# A minibinder against a bacterial rhodanese domain-containing protein

The surface covered by the binder lay across several loops and neighbouring helices of a bacterial rhodanese domain-containing protein, and it mixed hydrophobic side chains, charged groups and exposed backbone. The starting binder had 73 residues in three helices, with a loop between the first two also reaching the target.

Target sequence: MSINILQTLEFINNRLSNIENNIARMEDKLDFSIQLQRNHLIRIKNGEEIDDNMVLMGRPYNDLNPSKAYSIYNNPDHDFILVDVSAVDYQGKKIEGSIHIPLEELGRRYAEIQSRTLPVLIVSEQGLRSIQASEMLVKKGFFNINNVSGGLKFWPGFRLKEITTPAG

Starting binder sequence: SFSVRDVAEEVFKMMFIGGMSIISAEELRELIRRAIRERAGDELSEEEVERLIEEAIELMAEMAREYMERLSQ

The predicted pose of the binder on its target:
Amino acid sequence: MSINILQTLEFINNRLSNIENNIARMEDKLDFSIQLQRNHLIRIKNGEEIDDNMVLMGRPYNDLNPSKAYSIYNNPDHDFILVDVSAVDYQGKKIEGSIHIPLEELGRRYAEIQSRTLPVLIVSEQGLRSIQASEMLVKKGFFNINNVSGGLKFWPGFRLKEITTPAG
Amino acid sequence: SFSVRDVAEEVFKMMFIGGMSIISAEELRELIRRAIRERAGDELSEEEVERLIEEAIELMAEMAREYMERLSQ
Repeated sequence: MSINILQTLEFINNRLSNIENNIARMEDKLDFSIQLQRNHLIRIKNGEEIDDNMVLMGRPYNDLNPSKAYSIYNNPDHDFILVDVSAVDYQGKKIEGSIHIPLEELGRRYAEIQSRTLPVLIVSEQGLRSIQASEMLVKKGFFNINNVSGGLKFWPGFRLKEITTPAG
Repeated sequence: SFSVRDVAEEVFKMMFIGGMSIISAEELRELIRRAIRERAGDELSEEEVERLIEEAIELMAEMAREYMERLSQ
């Protein structure tokens, strides 16, 4: 029995691990593409014109799914600014530590966001107002903008608190 | 020769082409510093590098505004 069989199994295991990592990365890219397409379709349905360059070349802000945004929010080693652009009369749950600047007020209140380099997380009720807010902030010279796709509706922090209660 | 605008443009493109990764303020500054050092090596003092980082940040803000104006046309 040659040592080559054991070495071959080790190489195969390493390649399988690399494939698993690549699949995970591909799943992340697919989720991103789906959410991007979903957000663009909703904007078209709402009557917005979407520039072909934005579709083909991407946009100057990052889209995060709610789980990834929550992992950053919950990490004590990460500094960030969280801006909630939900409507003035929004009555649902709010994320602790968020700065509430309704989208309609953002044009005059964006200066409250006092850093260009900190990641800014933008959240809204369902992730639609936050797209417009993200674009407005980029127009104001912000370049580290992260839109939370799905918004407050899909924010895991509201659900995890309910799950930690023992059901018996 | 060395161009801070080329540094700013390189990092700016990483910010919105990079996809799913969030970038901390420290990681952003490190990306800019590496791009400066790749072009200038160790010829610049740390004080000069820090000044160029701030200049690159200002240029990136300008690039963000210009990009969105272009999309609006």

All structures and outcomes here were computed, not measured. Each mutant carried replacements in the binder and was compared with the running best, initially the starting design.

## The loop and its flanking helices

The first mutant had valine in place of Ser24 in the loop and tyrosine in place of Ser72 in helix 3. The former serine had grazed target Thr117 and Pro119, the latter target Lys139. The predicted outcome for binding was a steep decline. No reliable pose emerged, and such light original contacts did not explain the loss.

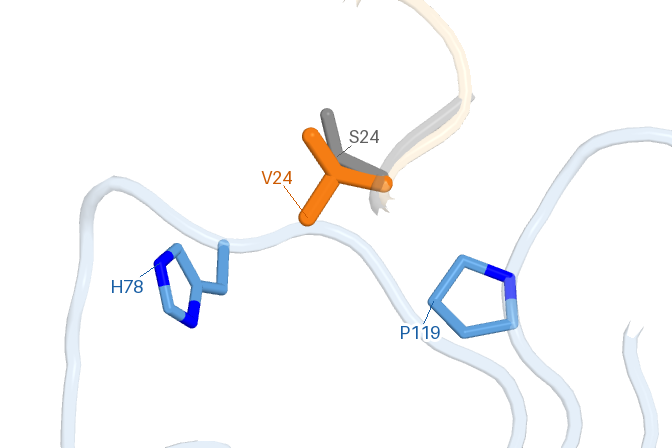
Valine in place of Ser24 near target His78 and Pro119, with the old side chain gray, the new one orange and target residues blue. Dashes in these pictures mark polar contacts in a single prediction; the text follows the consensus of the predictions, so the two can differ.

Binder Phe12, in helix 1, rested against target Phe143, while Arg29, in helix 2, brushed target Thr117. With tryptophan in place of Phe12 and glutamate in place of Arg29, binding was expected to persist about unchanged. Trp12 only skimmed target Phe143 and Glu29 made no lasting contact, but binder Met20 gained a backbone hydrogen bond to target Lys68, perhaps compensating. Neither replacement was kept.

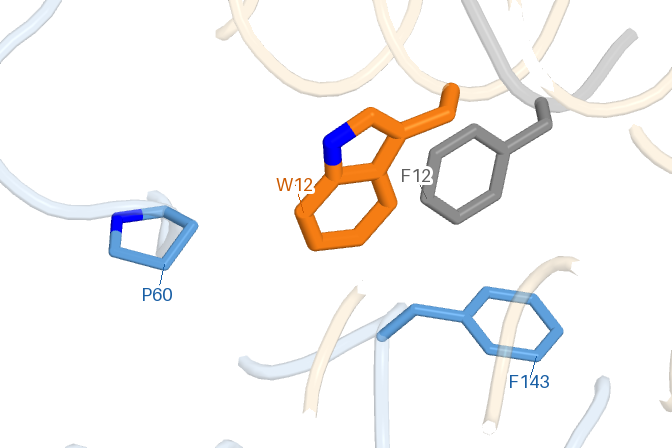
Tryptophan in place of Phe12, beside target Pro60 and Phe143.

Another mutant combined leucine in place of Ile23, phenylalanine in place of Arg29 and valine in place of Ala61. Ile23 had formed a backbone hydrogen bond with target Asn144, and Ala61, in helix 3, had lain against target Gly141. The computed verdict was a greatly impaired binder. It could not be placed reliably, possibly because branched valine crowded the target backbone.

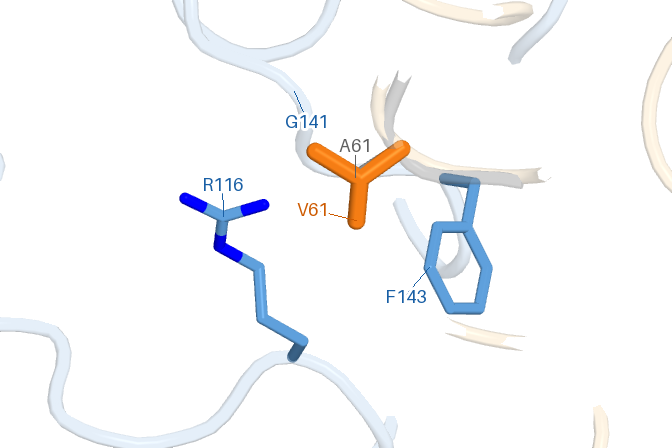
Valine in place of Ala61, overlaid on the earlier pose near target Arg116, Gly141 and Phe143.

## Helix 3 and the surfaces around target Phe143 and Pro60

Alanine in place of Ser24 came with arginine in place of Ile57 and tryptophan in place of Tyr67. In helix 3, Ile57 had contacted target Thr117 and Phe143, while Tyr67 had covered target Pro60 and hydrogen-bonded to the backbone of target Gly58. The predicted result was a large decline, with no dependable pose. Burying a charge or losing the tyrosine hydroxyl could each have contributed.

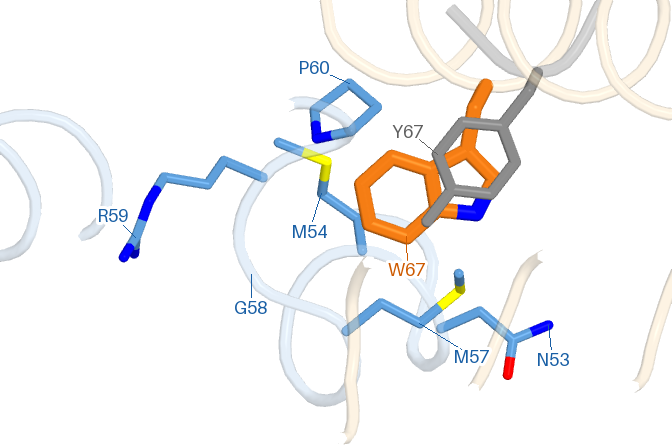
Tryptophan in place of Tyr67, near target Met54, Gly58 and Pro60.

Binder Leu28, Ile57 and Met60 all met target Phe143, and the first two also touched target Thr117. With methionine in place of Leu28, valine in place of Ile57 and phenylalanine in place of Met60, binding was expected to weaken sharply. No convincing complex formed in the model. Since all three positions stayed hydrophobic, shape probably mattered here too.

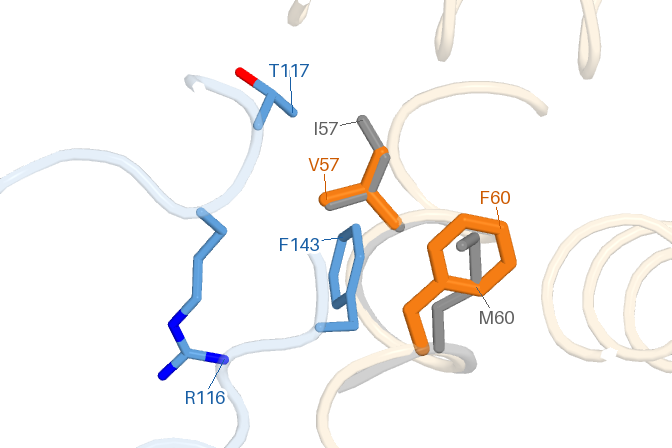
Valine in place of Ile57 and phenylalanine in place of Met60, overlaid on the earlier pose near target Thr117 and Phe143.

The next mutant had lysine in place of Phe12, phenylalanine in place of Ala61 and asparagine in place of Met68. Phe12 and Ala61 had touched target Phe143 and Gly141 respectively, and Met68 had nestled among target Pro60, Glu135, Val138 and Lys139. The modelled verdict was severe impairment, with the pose unresolved. Plausible causes were lost hydrophobic packing and excess bulk at position 61.

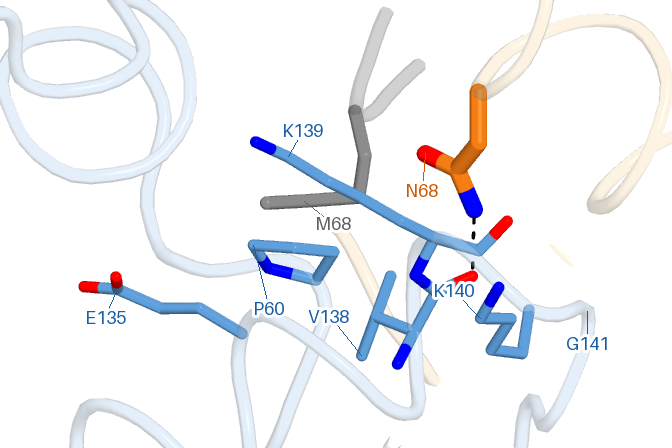
Asparagine in place of Met68, among target Pro60, Glu135, Val138 and Lys139.

Serine in place of Met15 was paired with histidine in place of Tyr67. Met15, in helix 1, had leaned on target Phe143 and Asn144, and Tyr67 had engaged target Gly58 and Pro60. The outcome was a large predicted decline in binding. No pose was trustworthy, and the shorter, more polar side chains may have left both patches poorly covered.

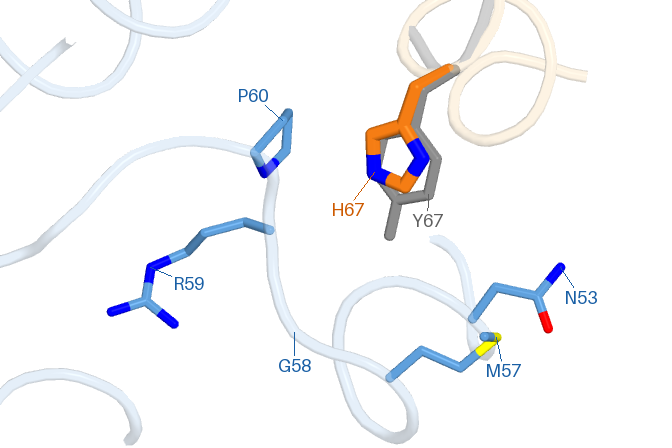
Histidine in place of Tyr67, overlaid on the earlier pose near target Gly58 and Pro60.

## The binder loop and the face of helix 3

In the loop, Gly19 lightly touched target Asn62, and Ile22 sat against target Ile72, Pro119 and Asn146. With leucine in place of each, binding was expected to weaken greatly. The binder found no reliable position, perhaps because the loop needed the flexibility of glycine or the shape of isoleucine.

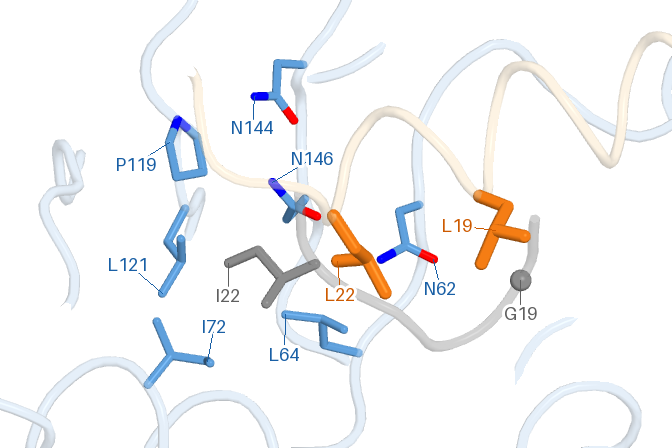
Leucine in place of both Gly19 and Ile22, overlaid on the earlier pose near target Asn62, Ile72 and Pro119.

A helix 3 mutant carried proline in place of Ile57, glycine in place of Ala64 and glutamate in place of Arg65. Ile57 had met target Thr117 and Phe143, and Ala64 target Val138 and Gly141. Arg65 had lain along target Lys139 to Gly141, near the like-charged target Arg116. The computed verdict was a much poorer binder, lacking a credible pose. Proline and glycine both destabilize helices, which may have outweighed any relief of repulsion.

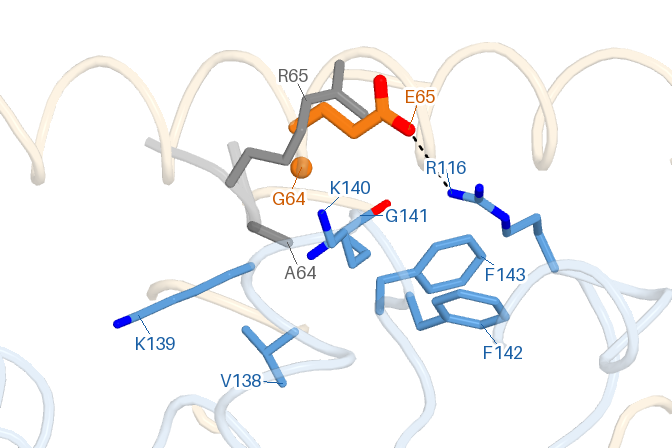
Glutamate in place of Arg65 and glycine in place of Ala64, near target Arg116, Val138 and Gly141.

The loop then received glutamine in place of Met20 and valine in place of Ile23. Met20 had brushed target Asn62 and Leu64, and Ile23 had made the backbone bond to target Asn144. The predicted outcome for binding was an improvement, and this mutant became the running best. Gln20 packed against target Leu64 and hydrogen-bonded to the backbone of target Asp63 and Asn65, with further bonding to Asn65. Valine preserved the existing backbone bond. The glutamine amide, both donor and acceptor, probably anchored the loop, although neither replacement was tested alone.

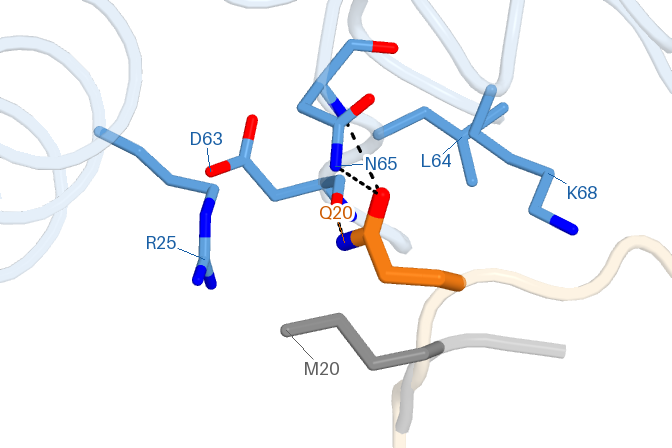
Glutamine in place of Met20 near target Asp63, Leu64 and Asn65, with the old binder overlaid on the new pose.

## Helices 1 to 3 along target Met54, Pro60 and Thr117

In the running best, Ser24 grazed target Thr117 and Pro119, Leu28 met target Thr117 and Phe143, and Tyr67 engaged target Met54, Gly58 and Pro60. With leucine in place of Ser24, alanine in place of Leu28 and isoleucine in place of Tyr67, binding was expected to weaken drastically. No dependable pose remained. A cavity at position 28 and the missing tyrosine hydroxyl were plausible causes.

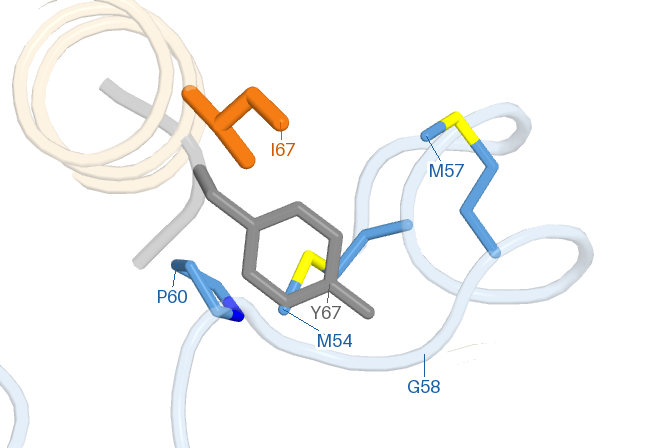
Isoleucine in place of Tyr67, near target Met54, Met57, Gly58 and Pro60.

Another mutant had valine in place of Phe16, leucine in place of Tyr67 and tryptophan in place of Arg70. Loop residue Phe16 had covered target Met57 and Pro60, beside the Tyr67 site, and Arg70 had made a backbone hydrogen bond with target Arg43. The modelled verdict was an impaired binder. Val16 merely brushed target Arg59, and Leu67 kept target Pro60 but lost the Gly58 bond. New packing, of Trp70 on target Ile50 and binder Ile22 on target Leu64, apparently did not compensate.

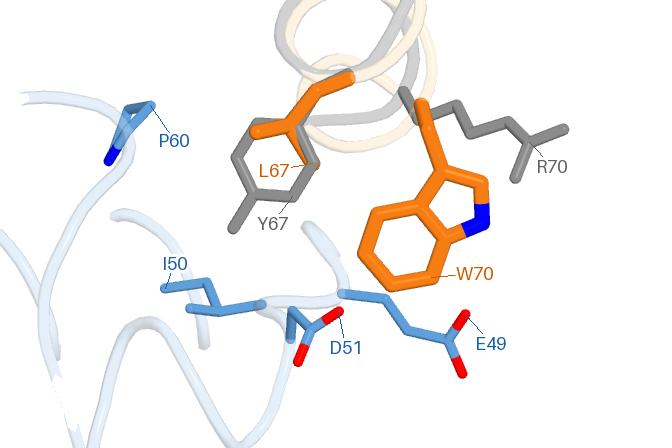
Tryptophan in place of Arg70 and leucine in place of Tyr67 near target Ile50 and Pro60, with the old binder overlaid on the new pose.

Leucine in place of Glu9 was combined with phenylalanine in place of Ala25. Glu9, in helix 1, had lacked a stable partner, whereas Ala25, in helix 2, had fitted against target Thr117 and Leu118. The predicted outcome was a steep decline. The complex could not be modelled reliably, possibly because the ring did not fit where a methyl group had.

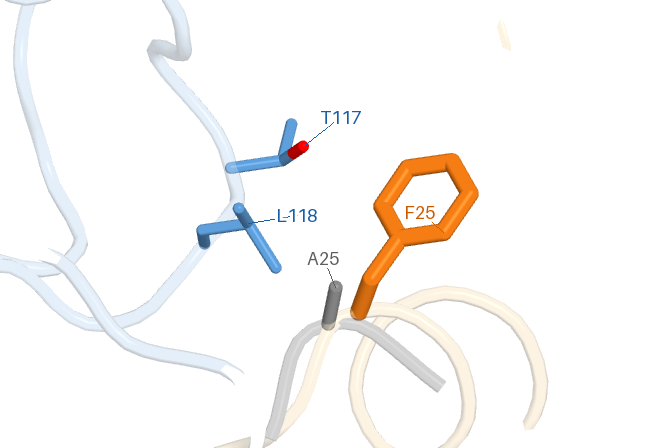
Phenylalanine in place of Ala25, beside target Thr117 and Leu118.

## Contacts around target Gly141, Phe143 and Asp51

Binder Ile57 and Met60 both bordered target Phe143. With threonine in place of Ile57 and arginine in place of Met60, binding was expected to weaken severely. No convincing pose was found, consistent with this part of the binder needing to stay nonpolar against the ring.

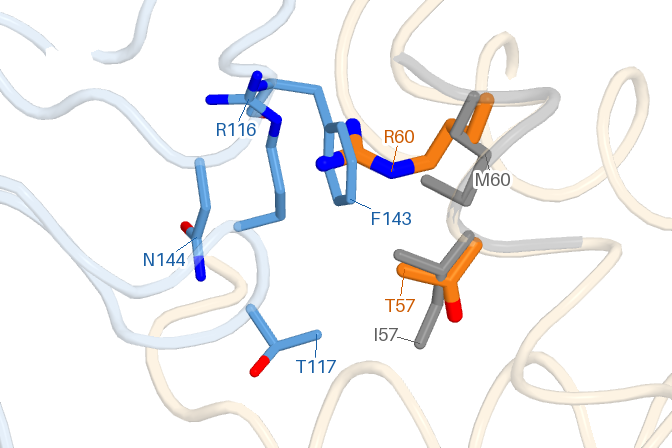
Threonine in place of Ile57 and arginine in place of Met60, overlaid on the earlier pose near target Thr117 and Phe143.

The next mutant carried glycine in place of Ile17, serine in place of Ala61 and lysine in place of Arg65. Loop residue Ile17 had made no lasting contact, Ala61 had touched target Gly141, and Arg65 had lain on target Lys140 and Gly141, near Arg116. The computed verdict was an improved binder, and all three replacements entered the running best. Ser61 hydrogen-bonded to the backbone of target Gly141 and also reached target Phe143. Lys65 kept the packing without the close approach to target Arg116, while Gly17 remained unengaged. Elsewhere, binder Lys13 gained a salt bridge with target Asp51, Arg70 a backbone hydrogen bond with target Asn39, and Leu71 contact with target Phe32. A small hydrogen-bond donor and reduced repulsion may both have helped, but their contributions were not separated.

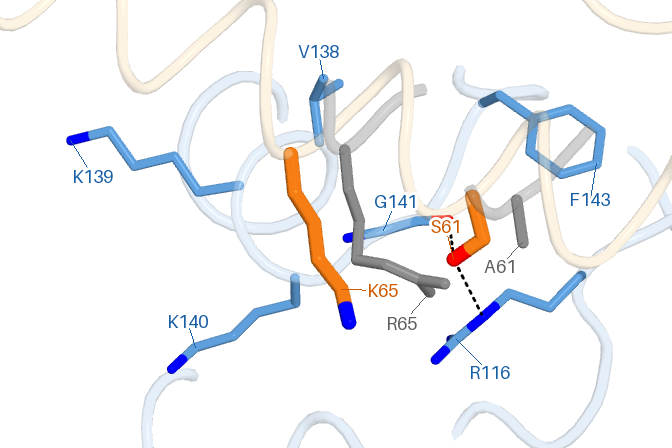
Lysine in place of Arg65 and serine in place of Ala61, near target Arg116, Lys140, Gly141 and Phe143.

Tryptophan in place of Leu28 came with arginine in place of Met68. Leu28 had adjoined target Thr117 and Phe143, and Met68 target Pro60, Glu135, Val138 and Lys139. The predicted outcome was a large decline. Trp28 contacted target Phe143 and hydrogen-bonded to Asn144, while Arg68 paired with target Asp51, close to the like-charged target Lys139. Binder Met15 and Tyr67 found new contacts, but Lys13 lost its salt bridge, Phe12 lost target Met57 and Met15 lost target Asn144. The larger side chains probably shifted the interface.

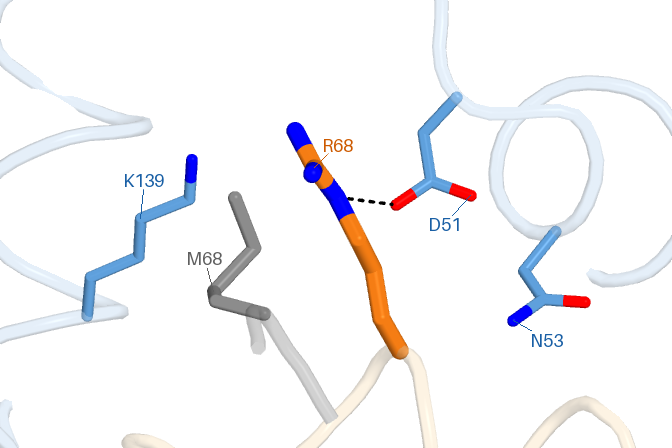
Arginine in place of Met68 near target Asp51 and Lys139, with the old binder overlaid on the new pose.

Binder Glu9 now lay near the like-charged target Asp51, Phe16 on target Met57 and Pro60, and Lys65 on target Lys140 and Gly141. With glycine in place of Glu9, valine in place of Phe16 and glutamate in place of Lys65, binding was expected to weaken. Glu65 retained the packing, Gly9 had no stable contact, and Val16 only skimmed target Gly58 to Pro60. Binder Leu71 gained target Met54, but Phe12, Lys13 and Arg70 lost their links to target Met57, Asp51 and Asn39. Both mutants containing Val16 fared worse, suggesting that the ring mattered.

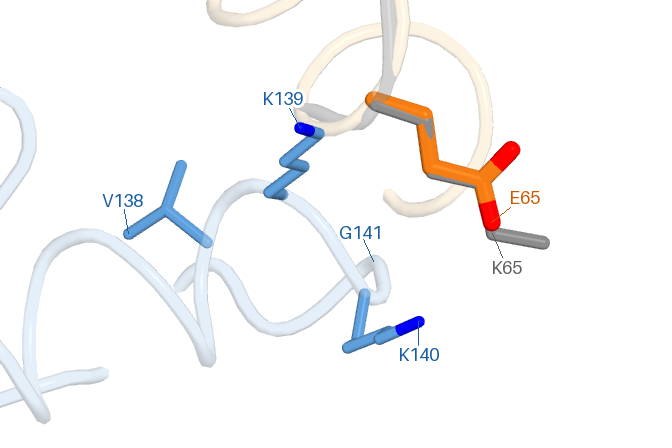
Glutamate in place of Lys65 near target Lys140 and Gly141, with the old binder overlaid on the new pose.

A further mutant had serine in place of Ala25 and asparagine in place of Tyr67. Ala25 had touched target Thr117 and Leu118, and Tyr67 target Met54, Met57, Gly58 and Pro60. The modelled verdict was a greatly impaired binder. Ser25 kept its packing and added a hydrogen bond to target Thr117, but Asn67 made no lasting contact, and the same links from binder Phe12, Lys13 and Arg70 disappeared. Loss of the tyrosine was the likelier cause.

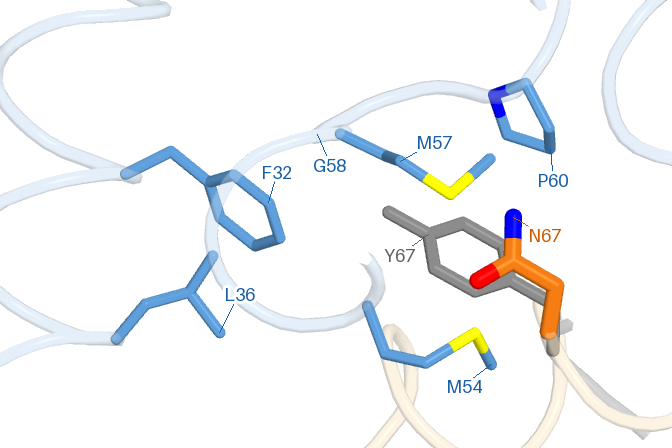
Asparagine in place of Tyr67, near target Met54, Met57, Gly58 and Pro60.

## The whole interface

The best design had glycine in place of Ile17, glutamine in place of Met20, valine in place of Ile23, serine in place of Ala61 and lysine in place of Arg65. It was predicted to bind far better than the start, with a confidently modelled interface.

Final binder sequence: SFSVRDVAEEVFKMMFGGGQSIVSAEELRELIRRAIRERAGDELSEEEVERLIEEAIELMSEMAKEYMERLSQ

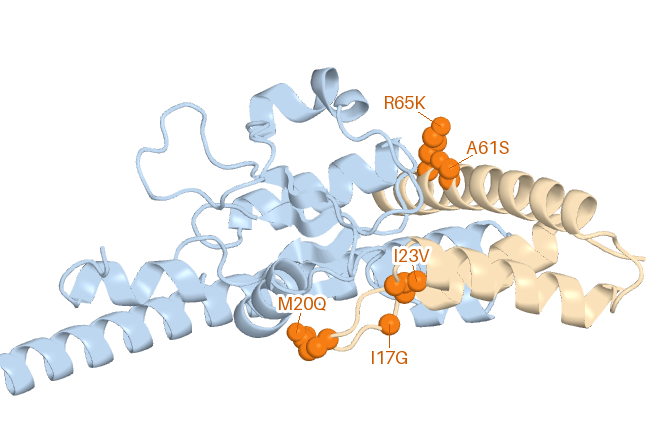
The final complex, with the target pale blue, the binder pale orange and side chains differing from the start as orange spheres.

The predictions favored closely fitted hydrophobic side chains around target Phe143, supplied by binder Phe12, Met15, Leu28, Ile57 and Met60. Around target Pro60 they favored binder Phe16, Met68 and Tyr67, whose ring provided packing while its hydroxyl could reach the target backbone. Every mutant lacking that tyrosine fared worse. Neutral polar side chains suited exposed target backbone, as with binder Gln20 and the small Ser61. The best design also kept Ile22 against target Ile72 and Pro119, a backbone bond from position 23, and small residues at 25 and 64.

Because replacements always came in groups, the cautions remained inferences. The predictions disfavored bulk at binder positions 25 and 61, charge at 57, 60 and 68, reshaping at 28, loss of the ring at 16, and helix-breaking residues within helix 3.